The surface this nanobody covered on its target, a DUF1488 family protein from Methylocystis heyeri, ran from a loop near the N-terminus across several strands to a neighboring loop and helix. It offered exposed backbone, hydrophobic side chains and charges of both signs. All structures and outcomes described here are model predictions, not experimental measurements.

Target sequence: MAGTLGAPGFRAFLVEIGPHAVGVVTQEDDGFRFCAFKNRFRALEDQLFDDPDAARSAALELHCSAGRELSALTSLATG

Starting nanobody: QVQLVESGGGLVQAGGSLRLSCAASGSTLIPYINGWYRQAPGKQRELVAVIIGGVITIYADSVEGRSTISSDNAKNTVYLQLSSLKPEDTAVYYCNALIRVPGRPSEFWAYWGQGTQVTVSS

Backbone model:
């Protein structure tokens, strides 16, 4: 691992959904690498994102999949 | 200039225990987030444990109930205690530290250790 002597650390950002930290992205040469804190976000593990906002969007999509499942059930009941 | 030095790895028998340490030097700022990660050959890196603000802990499901992460700010050192070790715990364990960038509350400098090998034999 480079970056220990005479160099600054790598930029990193928490990925949060509401008040909950769901992961962290850490700067690499070609983007920001995601590390999940929770199993539900492991689909994103080790993915490279262009920026922290891209990672947050992907995490939000996964989070909202549970909401879409519930909404789909509701639509089936009404439709 | 921050250096993280892991220690406590090695070969252990299944059912045994290990305590990993991660000592930081080169900064007077206390990390806000400390974590332990592991990676076995050919497998995806995974979180083992993270401690946020020295208080909030999050554990991977695979080690919950048999691991403890803790920090000692006076020594600028983070510990990971693993017990009831299994062959699937075999991996290189990496510590990291996220230090707040002054004046930027949502941004951190991330530092990583070199890794320490843990090998669990049956």
């Amino acid at each position: 691992m480079a970056g220990t002597l005479g160099a600054p650390g790598f930029r990193a950002f928490l990925v949060e959904i509401g008040p909950h930290a769901v992961g962290v992205v850490t700067q690499e040469d070609d983007g920001f690498r995601f590390c999940a804190f929770k199993n539900r976000f492991r689909a994103l593990e080790d993915q490279l994102f262009d920026d922290p906002d891209a990672a947050r969007s992907a995490a939000l999509e996964l989070h909202c999949s549970a909401g879409r499942e519930l909404s789909a059930l509701t639509s089936l009941a009404t439709g | 200039q921050v250096q993280l030095v892991e220690s406590g790895g090695g070969l252990v028998q299944a059912g045994g225990s290990l305590r990993l340490s991660c000592a930081a030097s080169g900064s007077t700022l206390i990390p806000y987030i400390n974590g332990w990660y592991r990676q076995a050959p050919g497998k995806q890196r995974e979180l083992v444990a993270v401690i946020i603000g020295g208080v909030i802990t999050i554990y991977a499901d695979s080690v919950e109930g048999r691991s403890t992460i803790s920090s000692d700010n006076a020594k600028n050192t983070v510990y990971l205690q693993l017990s009831s070790l299994k062959p699937e715990d075999t991996a290189v364990y990496y510590c990291n530290a996220l230090i707040r960038v002054p004046g930027r509350p949502s941004e951190f400098w991330a530092y990583w250790g070199q890794g320490t090998q843990v090998t669990v034999s049956s």

Residues are numbered sequentially along each chain, not by an antibody scheme. At the start, the binder's CDR3 loop formed backbone hydrogen bonds with target F10 and A12, its CDR2 loop touched target F37, and its framework formed salt bridges with target R42, E45 and D46. Each step was made on the best design so far, called the parent, and compared with it.

## Step 1: position 108

The first substitution was F to W at position 108, in CDR3. The short version: likely worse binding. Like phenylalanine, tryptophan lay against target A12 and L14 and kept a backbone hydrogen bond to A12. Binder I33 gained contact with target F37, but binder L98 lost target A12, so the larger ring may have disturbed its neighbor. F108 stayed.

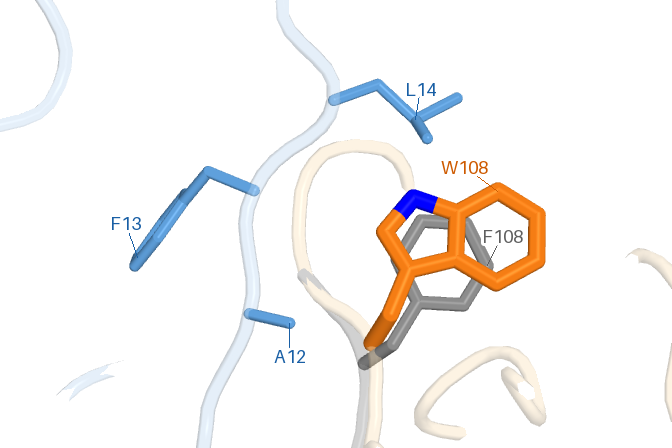
F to W at position 108 beside target A12, F13 and L14, with the old side chain gray, the new one orange and target residues blue. Throughout, dashed lines are the polar contacts of just the one model drawn; some don't hold up in repeat predictions, and the text doesn't count them.

## Step 2: position 50

Next came V to K at position 50, in CDR2. Per the model, binding moved upward. Valine had simply touched target F37. Lysine lay along target C35, hydrogen-bonded to the backbone of A36 and formed a salt bridge with E45. A long chain with a positive tip suits such a site, where a backbone carbonyl and an acid lie beyond a nonpolar patch.

The pose also shifted: binder Y32 and I33 met target F37, while binder I58 left it. The new polar contacts probably drove the gain, and this design became the parent.

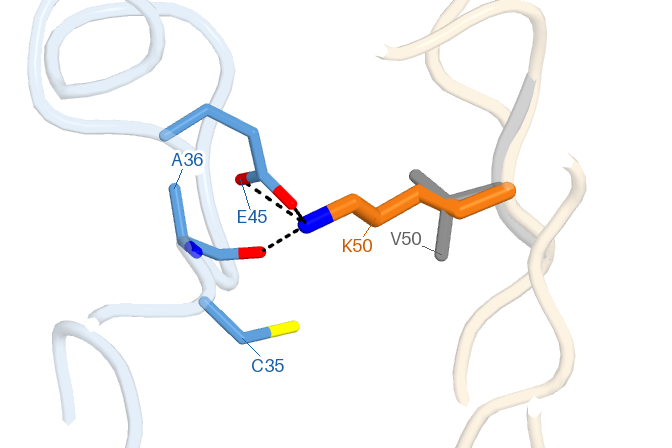
V to K at position 50 with target C35, A36 and E45, the old binder laid onto the new pose.

## Step 3: position 106

With S to T at position 106, in CDR3, predicted target engagement was comparable to the parent's. Both residues made a backbone hydrogen bond with target L14. Threonine, with its extra methyl group, also leaned on that leucine, but the added contact brought no evident benefit. S106 was retained.

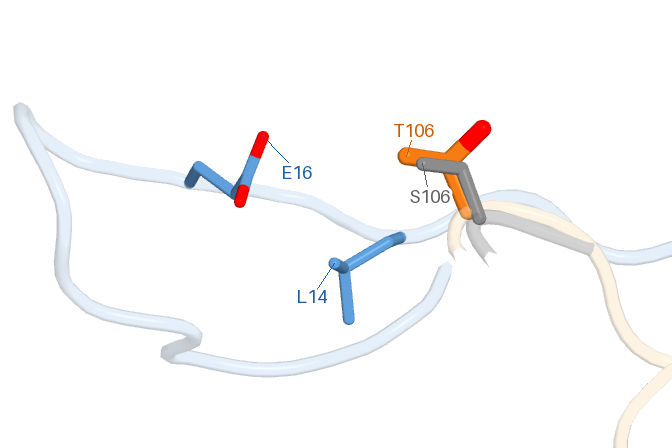
S to T at position 106, near target L14 and E16.

## Step 4: position 98

Within CDR3, changing L to P at position 98 greatly decreased predicted affinity. Leucine had rested against target V24, whereas the proline variant could not be placed on the target with confidence. Proline restricts the backbone and lacks an amide hydrogen, so it may have distorted the base of the loop as well as removing a hydrophobic contact. L98 stayed.

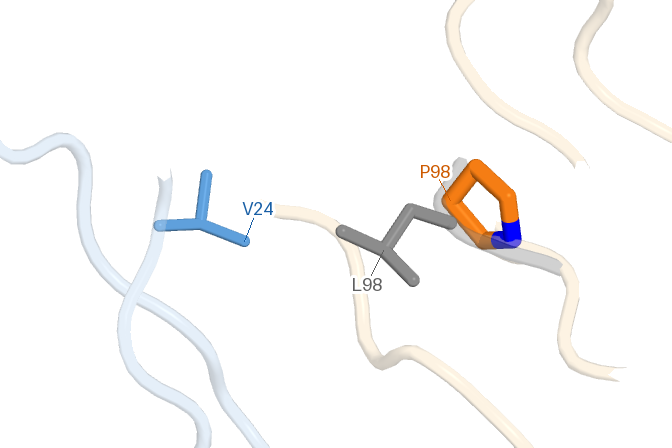
L to P at position 98 near target V24, the variant laid onto the parent's pose.

## Step 5: position 50

For K to R at position 50, the predicted effect on binding was favorable. Arginine kept lysine's contacts with target C35, the A36 backbone and E45. Around it, binder I58 regained target F37 and binder L98 regained target A12, although binder Y111 lost target G9. Arginine's flat guanidinium group can donate hydrogen bonds in several directions, which may have served the same partners with better geometry. R50 was carried forward.

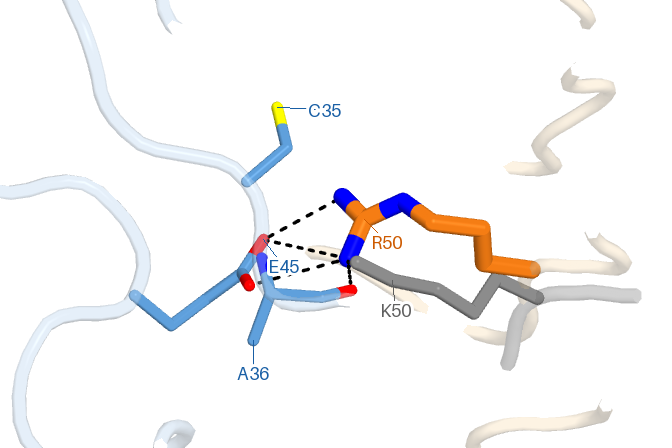
K to R at position 50, with target C35, A36 and E45.

## Step 6: position 52

This step changed I to D at position 52, in CDR2. In short, binding was likely worse. Isoleucine had sat against the ring of target F37, while aspartate found no lasting partner. Binder R50 also traded target C35 for F37. A short, charged side chain prefers water to an aromatic face, which plausibly accounts for the decline. I52 remained.

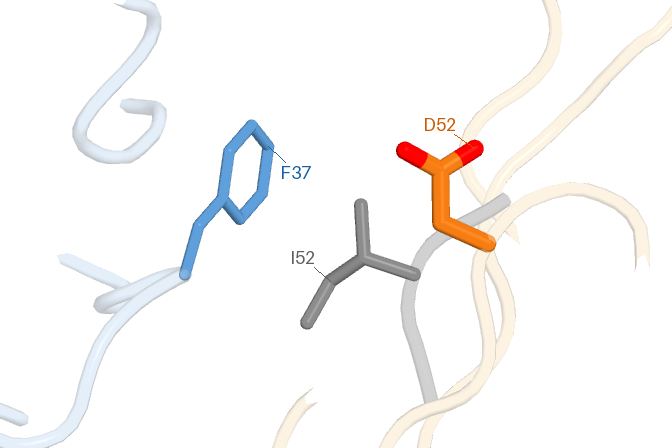
I to D at position 52, beside target F37.

## Step 7: position 108

After F to Y at position 108, modelled binding moved sharply downward. Tyrosine preserved the backbone hydrogen bond to target A12 and the packing against A12, L14 and V24, and only binder W109's contact with target P8 disappeared. The contacts do not explain so large a drop. One possibility is that the hydroxyl was costly to bury among nonpolar residues. The parent stood.

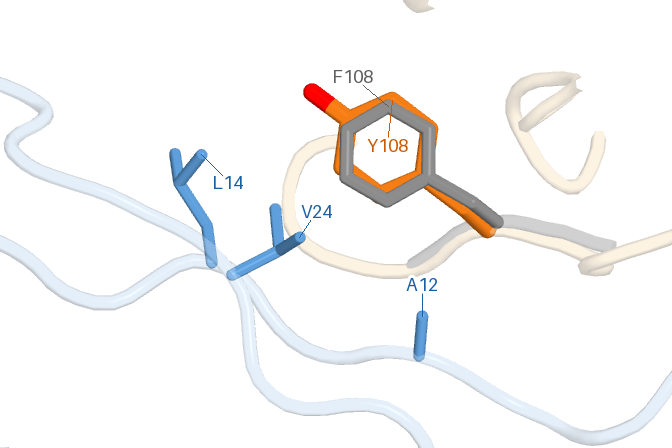
F to Y at position 108, with target A12, L14 and V24.

## Step 8: position 108

With F to V at position 108, predicted engagement was greatly reduced. Phenylalanine had spanned target A12, L14 and V24, but the valine variant had no reliable bound pose. Valine is hydrophobic too, yet probably too short to fill the same space. F108 was kept.

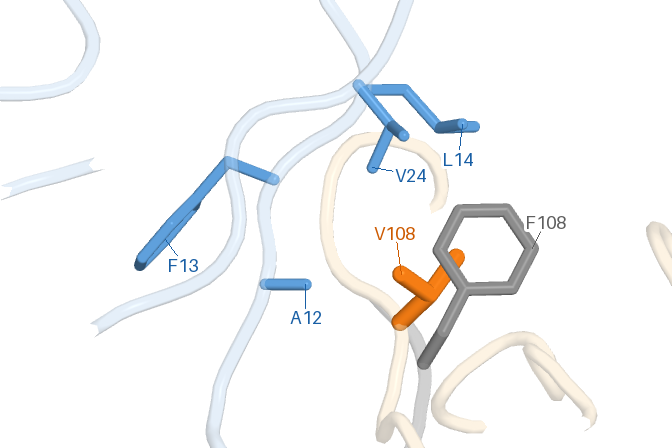
F to V at position 108, with target A12, F13, L14 and V24.

## Step 9: positions 50 and 109

Together, R to S at position 50 and W to E at position 109, in CDR3, decreased predicted affinity by a large margin. Serine held none of arginine's contacts with target C35, A36 and E45. Tryptophan had covered target P8 and R11; glutamate still touched R11 and formed a salt bridge with it, but left P8. The pose shifted as well.

The new salt bridge evidently did not make up for the losses, though the blame cannot be divided between the substitutions. Neither was kept.

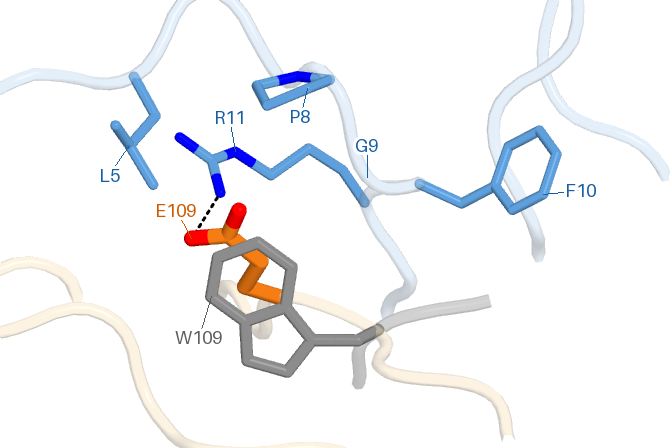
W to E at position 109, with target L5, P8, G9, F10 and R11.

## Step 10: positions 33 and 110

For I to Y at position 33, in CDR1, paired with A to M at position 110, in CDR3, the computed effect on binding was favorable. Isoleucine had touched target V24 and F37, and tyrosine kept only F37. Methionine preserved alanine's backbone hydrogen bond to target F10 and added side-chain packing against F10 and T26, the kind of reach a long, flexible nonpolar residue provides. Binder Y32 also gained target L14, while binder F108 lost target V24.

This step alone could not assign the credit. Both substitutions entered the new parent.

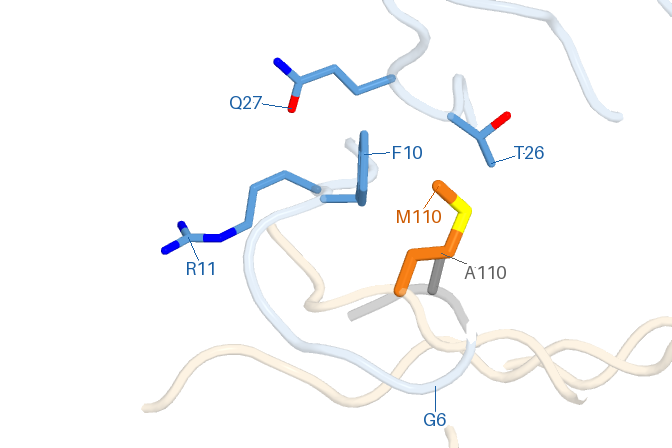
A to M at position 110, with target G6, F10, R11, T26 and Q27.

## Step 11: position 50

Position 50 was then returned from R to K. The upshot: likely much worse binding. Lysine still reached the target's A36 backbone and E45, but no longer lay on C35. Farther away, binder E107 lost its salt bridge with target R11, and binder Y32 and L98 lost target L14 and A12, despite some new contacts elsewhere. As in step 5, arginine seemed to offer more than positive charge. R50 stayed.

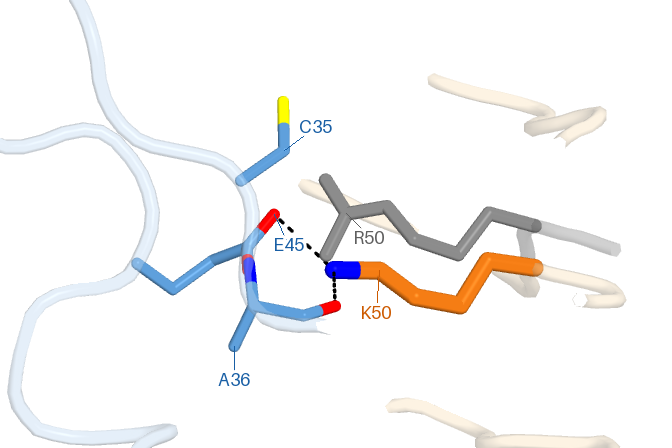
R to K at position 50, with target C35, A36 and E45.

## Step 12: position 105

Following P to V at position 105, in CDR3, the model had binding falling steeply. Neither residue touched the target consistently. Contacts further along the loop were rearranged, however: binder M110 lost target F10, which binder W109 and W112 picked up, and binder L98 lost target A12. Proline may have acted indirectly, by holding the loop in shape. It was retained.

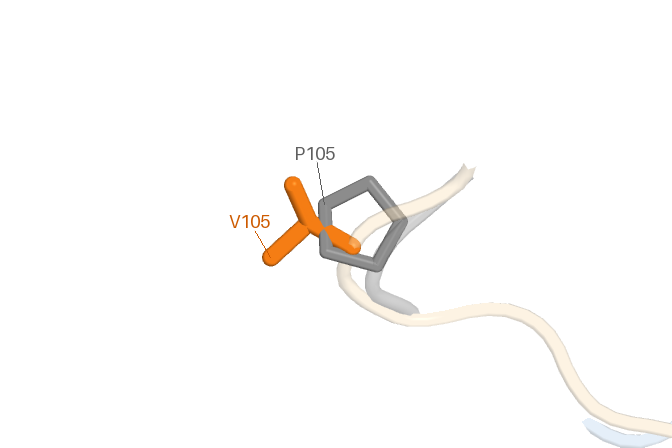
P to V at position 105, with no target residue close enough to be drawn.

## Step 13: position 106

When S to T at position 106 was tried on the current parent, predicted engagement was about the same. Threonine again kept the backbone hydrogen bond with target L14 and added a side-chain contact there. Since that bond uses the main chain, either small residue could supply it. The parent kept serine.

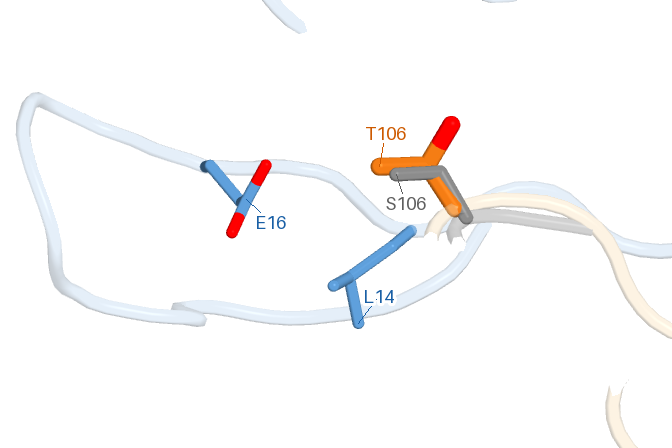
S to T at position 106, with target L14 and E16.

## Step 14: position 33

Changing Y to V at position 33 did not appreciably alter predicted affinity. Valine touched target F37, as tyrosine had. Binder F108 recovered target V24 and binder Y32 lost target L14. The aromatic ring therefore seemed dispensable, which suggests, without proving, that M110 supplied most of the gain in step 10. Y33 remained.

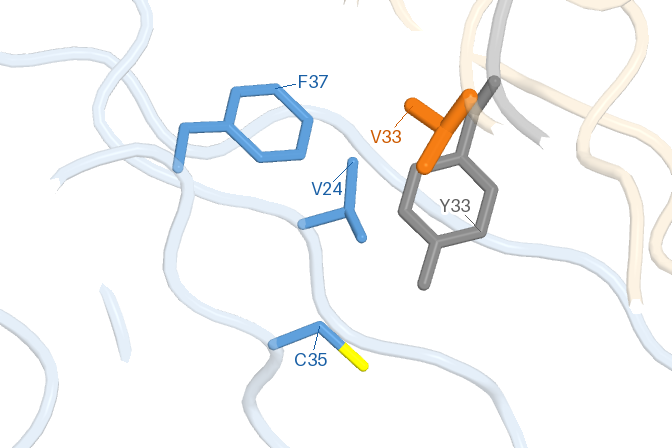
Y to V at position 33, with target V24, C35 and F37.

## Step 15: positions 50 and 55

For R to K at position 50 with V to T at position 55, both in CDR2, the predicted effect was strongly unfavorable. Lysine again held the target's A36 backbone and E45 but lost C35, and binder I58 came away from target F37. Position 55 had no stable contact as either residue. Lysine alone had caused a large drop in step 11, so it could account for this one, leaving the effect of T55 unknown. Both were discarded.

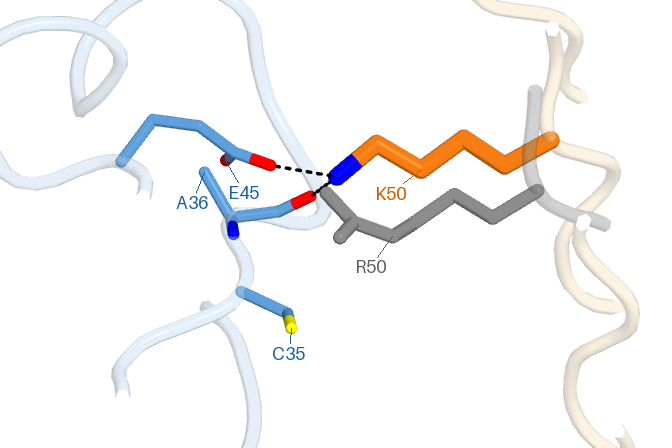
R to K at position 50, near target C35, A36 and E45.

## Step 16: positions 106 and 109

This step combined S to T at position 106 with W to S at position 109. In brief, binding was likely far worse. The pose shifted, and threonine lacked the backbone hydrogen bond to target L14, only grazing A12 and F13. Serine brushed target G9 and F10, where tryptophan had lain against R11.

Because T106 alone had been neutral, the loss of tryptophan was the likelier cause. Its broad ring is well suited to lying along an arginine side chain. The parent was unchanged.

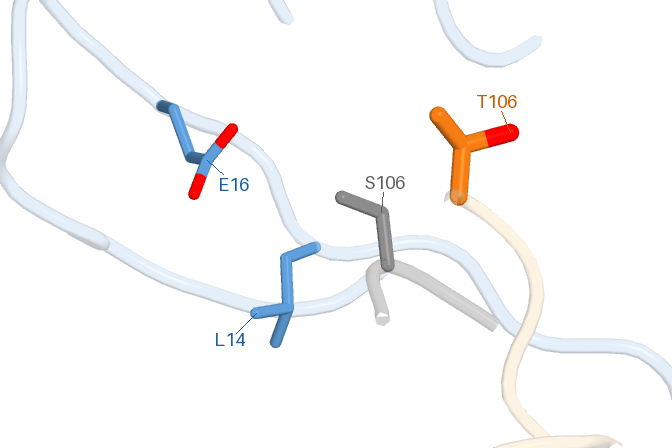
S to T at position 106, shown with target L14 and E16.

## Step 17: positions 50 and 105

With R to K at position 50 and P to V at position 105, modelled binding moved far downward. Lysine kept its polar contacts with target A36 and E45 but gave up C35. Valine, like proline, had no regular partner, and binder M110 again lost target F10. Each substitution had been damaging alone, and neither rescued the other. Neither was adopted.

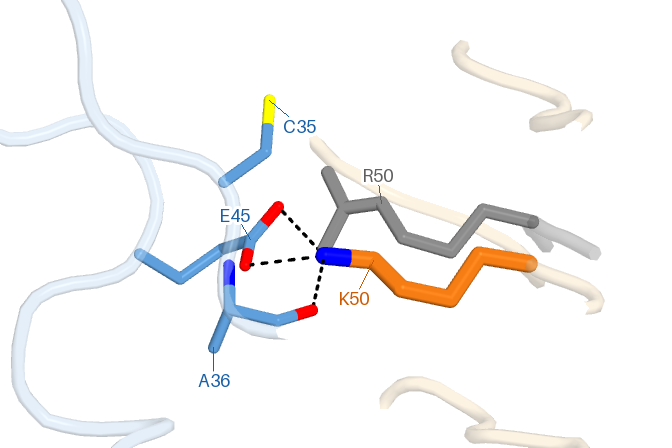
R to K at position 50, beside target C35, A36 and E45.

## Step 18: position 105

For P to I at position 105, predicted engagement fell far below the parent's. Isoleucine made no steady contact either. As with valine, binder L98 lost target A12 and binder M110 lost target F10. Similar results from these two branched residues support the inference that proline's backbone constraint mattered. P105 stayed.

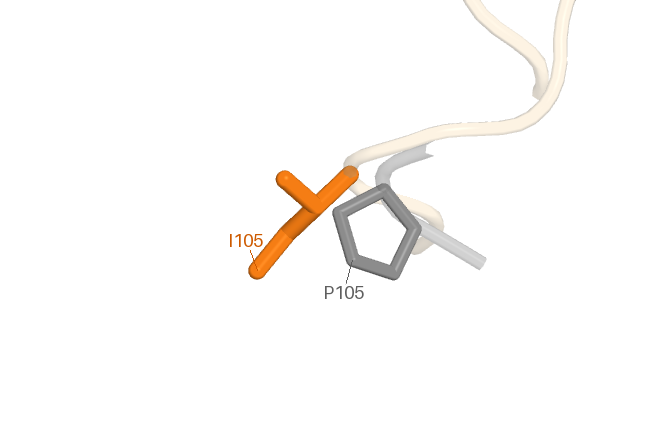
P to I at position 105, with no target residue near enough to show.

## Step 19: position 108

On the current parent, F to V at position 108 greatly decreased predicted affinity. This time valine kept the backbone hydrogen bond to target A12 and touched A12 and L14, just as phenylalanine did. However, binder L98 and M110 lost target A12 and F10, and binder D61 lost its salt bridge with target R42. Touching the same residues apparently did not mean filling the site equally well. F108 was kept.

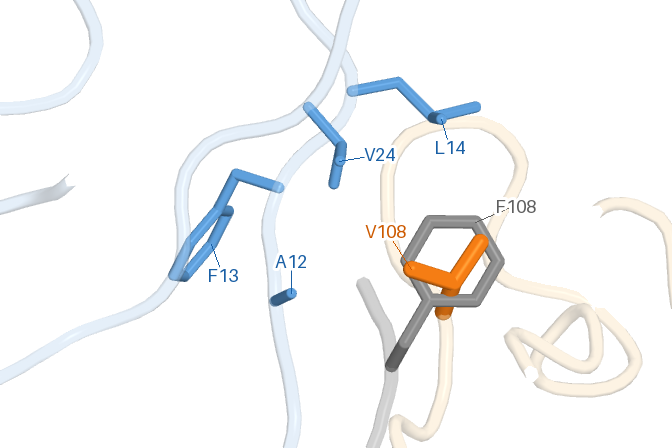
F to V at position 108, beside target A12, F13, L14 and V24.

## The resulting design

The best design was the parent made in step 10, carrying Y33, R50 and M110. It was predicted to bind far better than the starting nanobody, with a confidently modelled interface.

Final sequence: QVQLVESGGGLVQAGGSLRLSCAASGSTLIPYYNGWYRQAPGKQRELVARIIGGVITIYADSVEGRSTISSDNAKNTVYLQLSSLKPEDTAVYYCNALIRVPGRPSEFWMYWGQGTQVTVSS

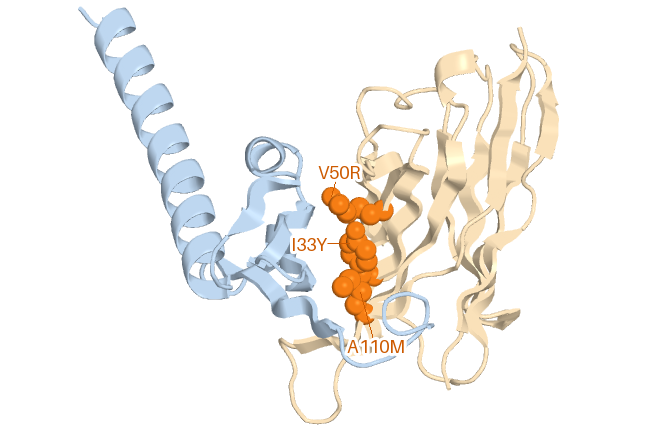
The whole final complex, with the target pale blue, the binder pale orange and side chains that differ from the start as orange spheres.

## What this target wants from a binder

The predictions favor a CDR3 that runs along the target's strand, with binder positions 106, 108 and 110 forming backbone hydrogen bonds to target L14, A12 and F10. Position 108 called for phenylalanine, as larger, smaller and more polar replacements all fared worse, while position 106 accepted serine or threonine. Methionine at 110, reaching target F10 and T26, appeared useful. Tryptophan at 109, against target R11, also seemed worth keeping, although both positions were only changed in combination with others.

In CDR2, the predictions favor arginine at position 50, engaging target C35, the A36 backbone and E45. Lysine there beat valine but fell short of arginine. Target F37 suited hydrophobic company: isoleucine at binder position 52, and tyrosine or valine at 33.

They argue against aspartate at binder position 52, proline in place of L98, and valine or isoleucine in place of P105, a residue that seemed to support the interface without steadily touching the target.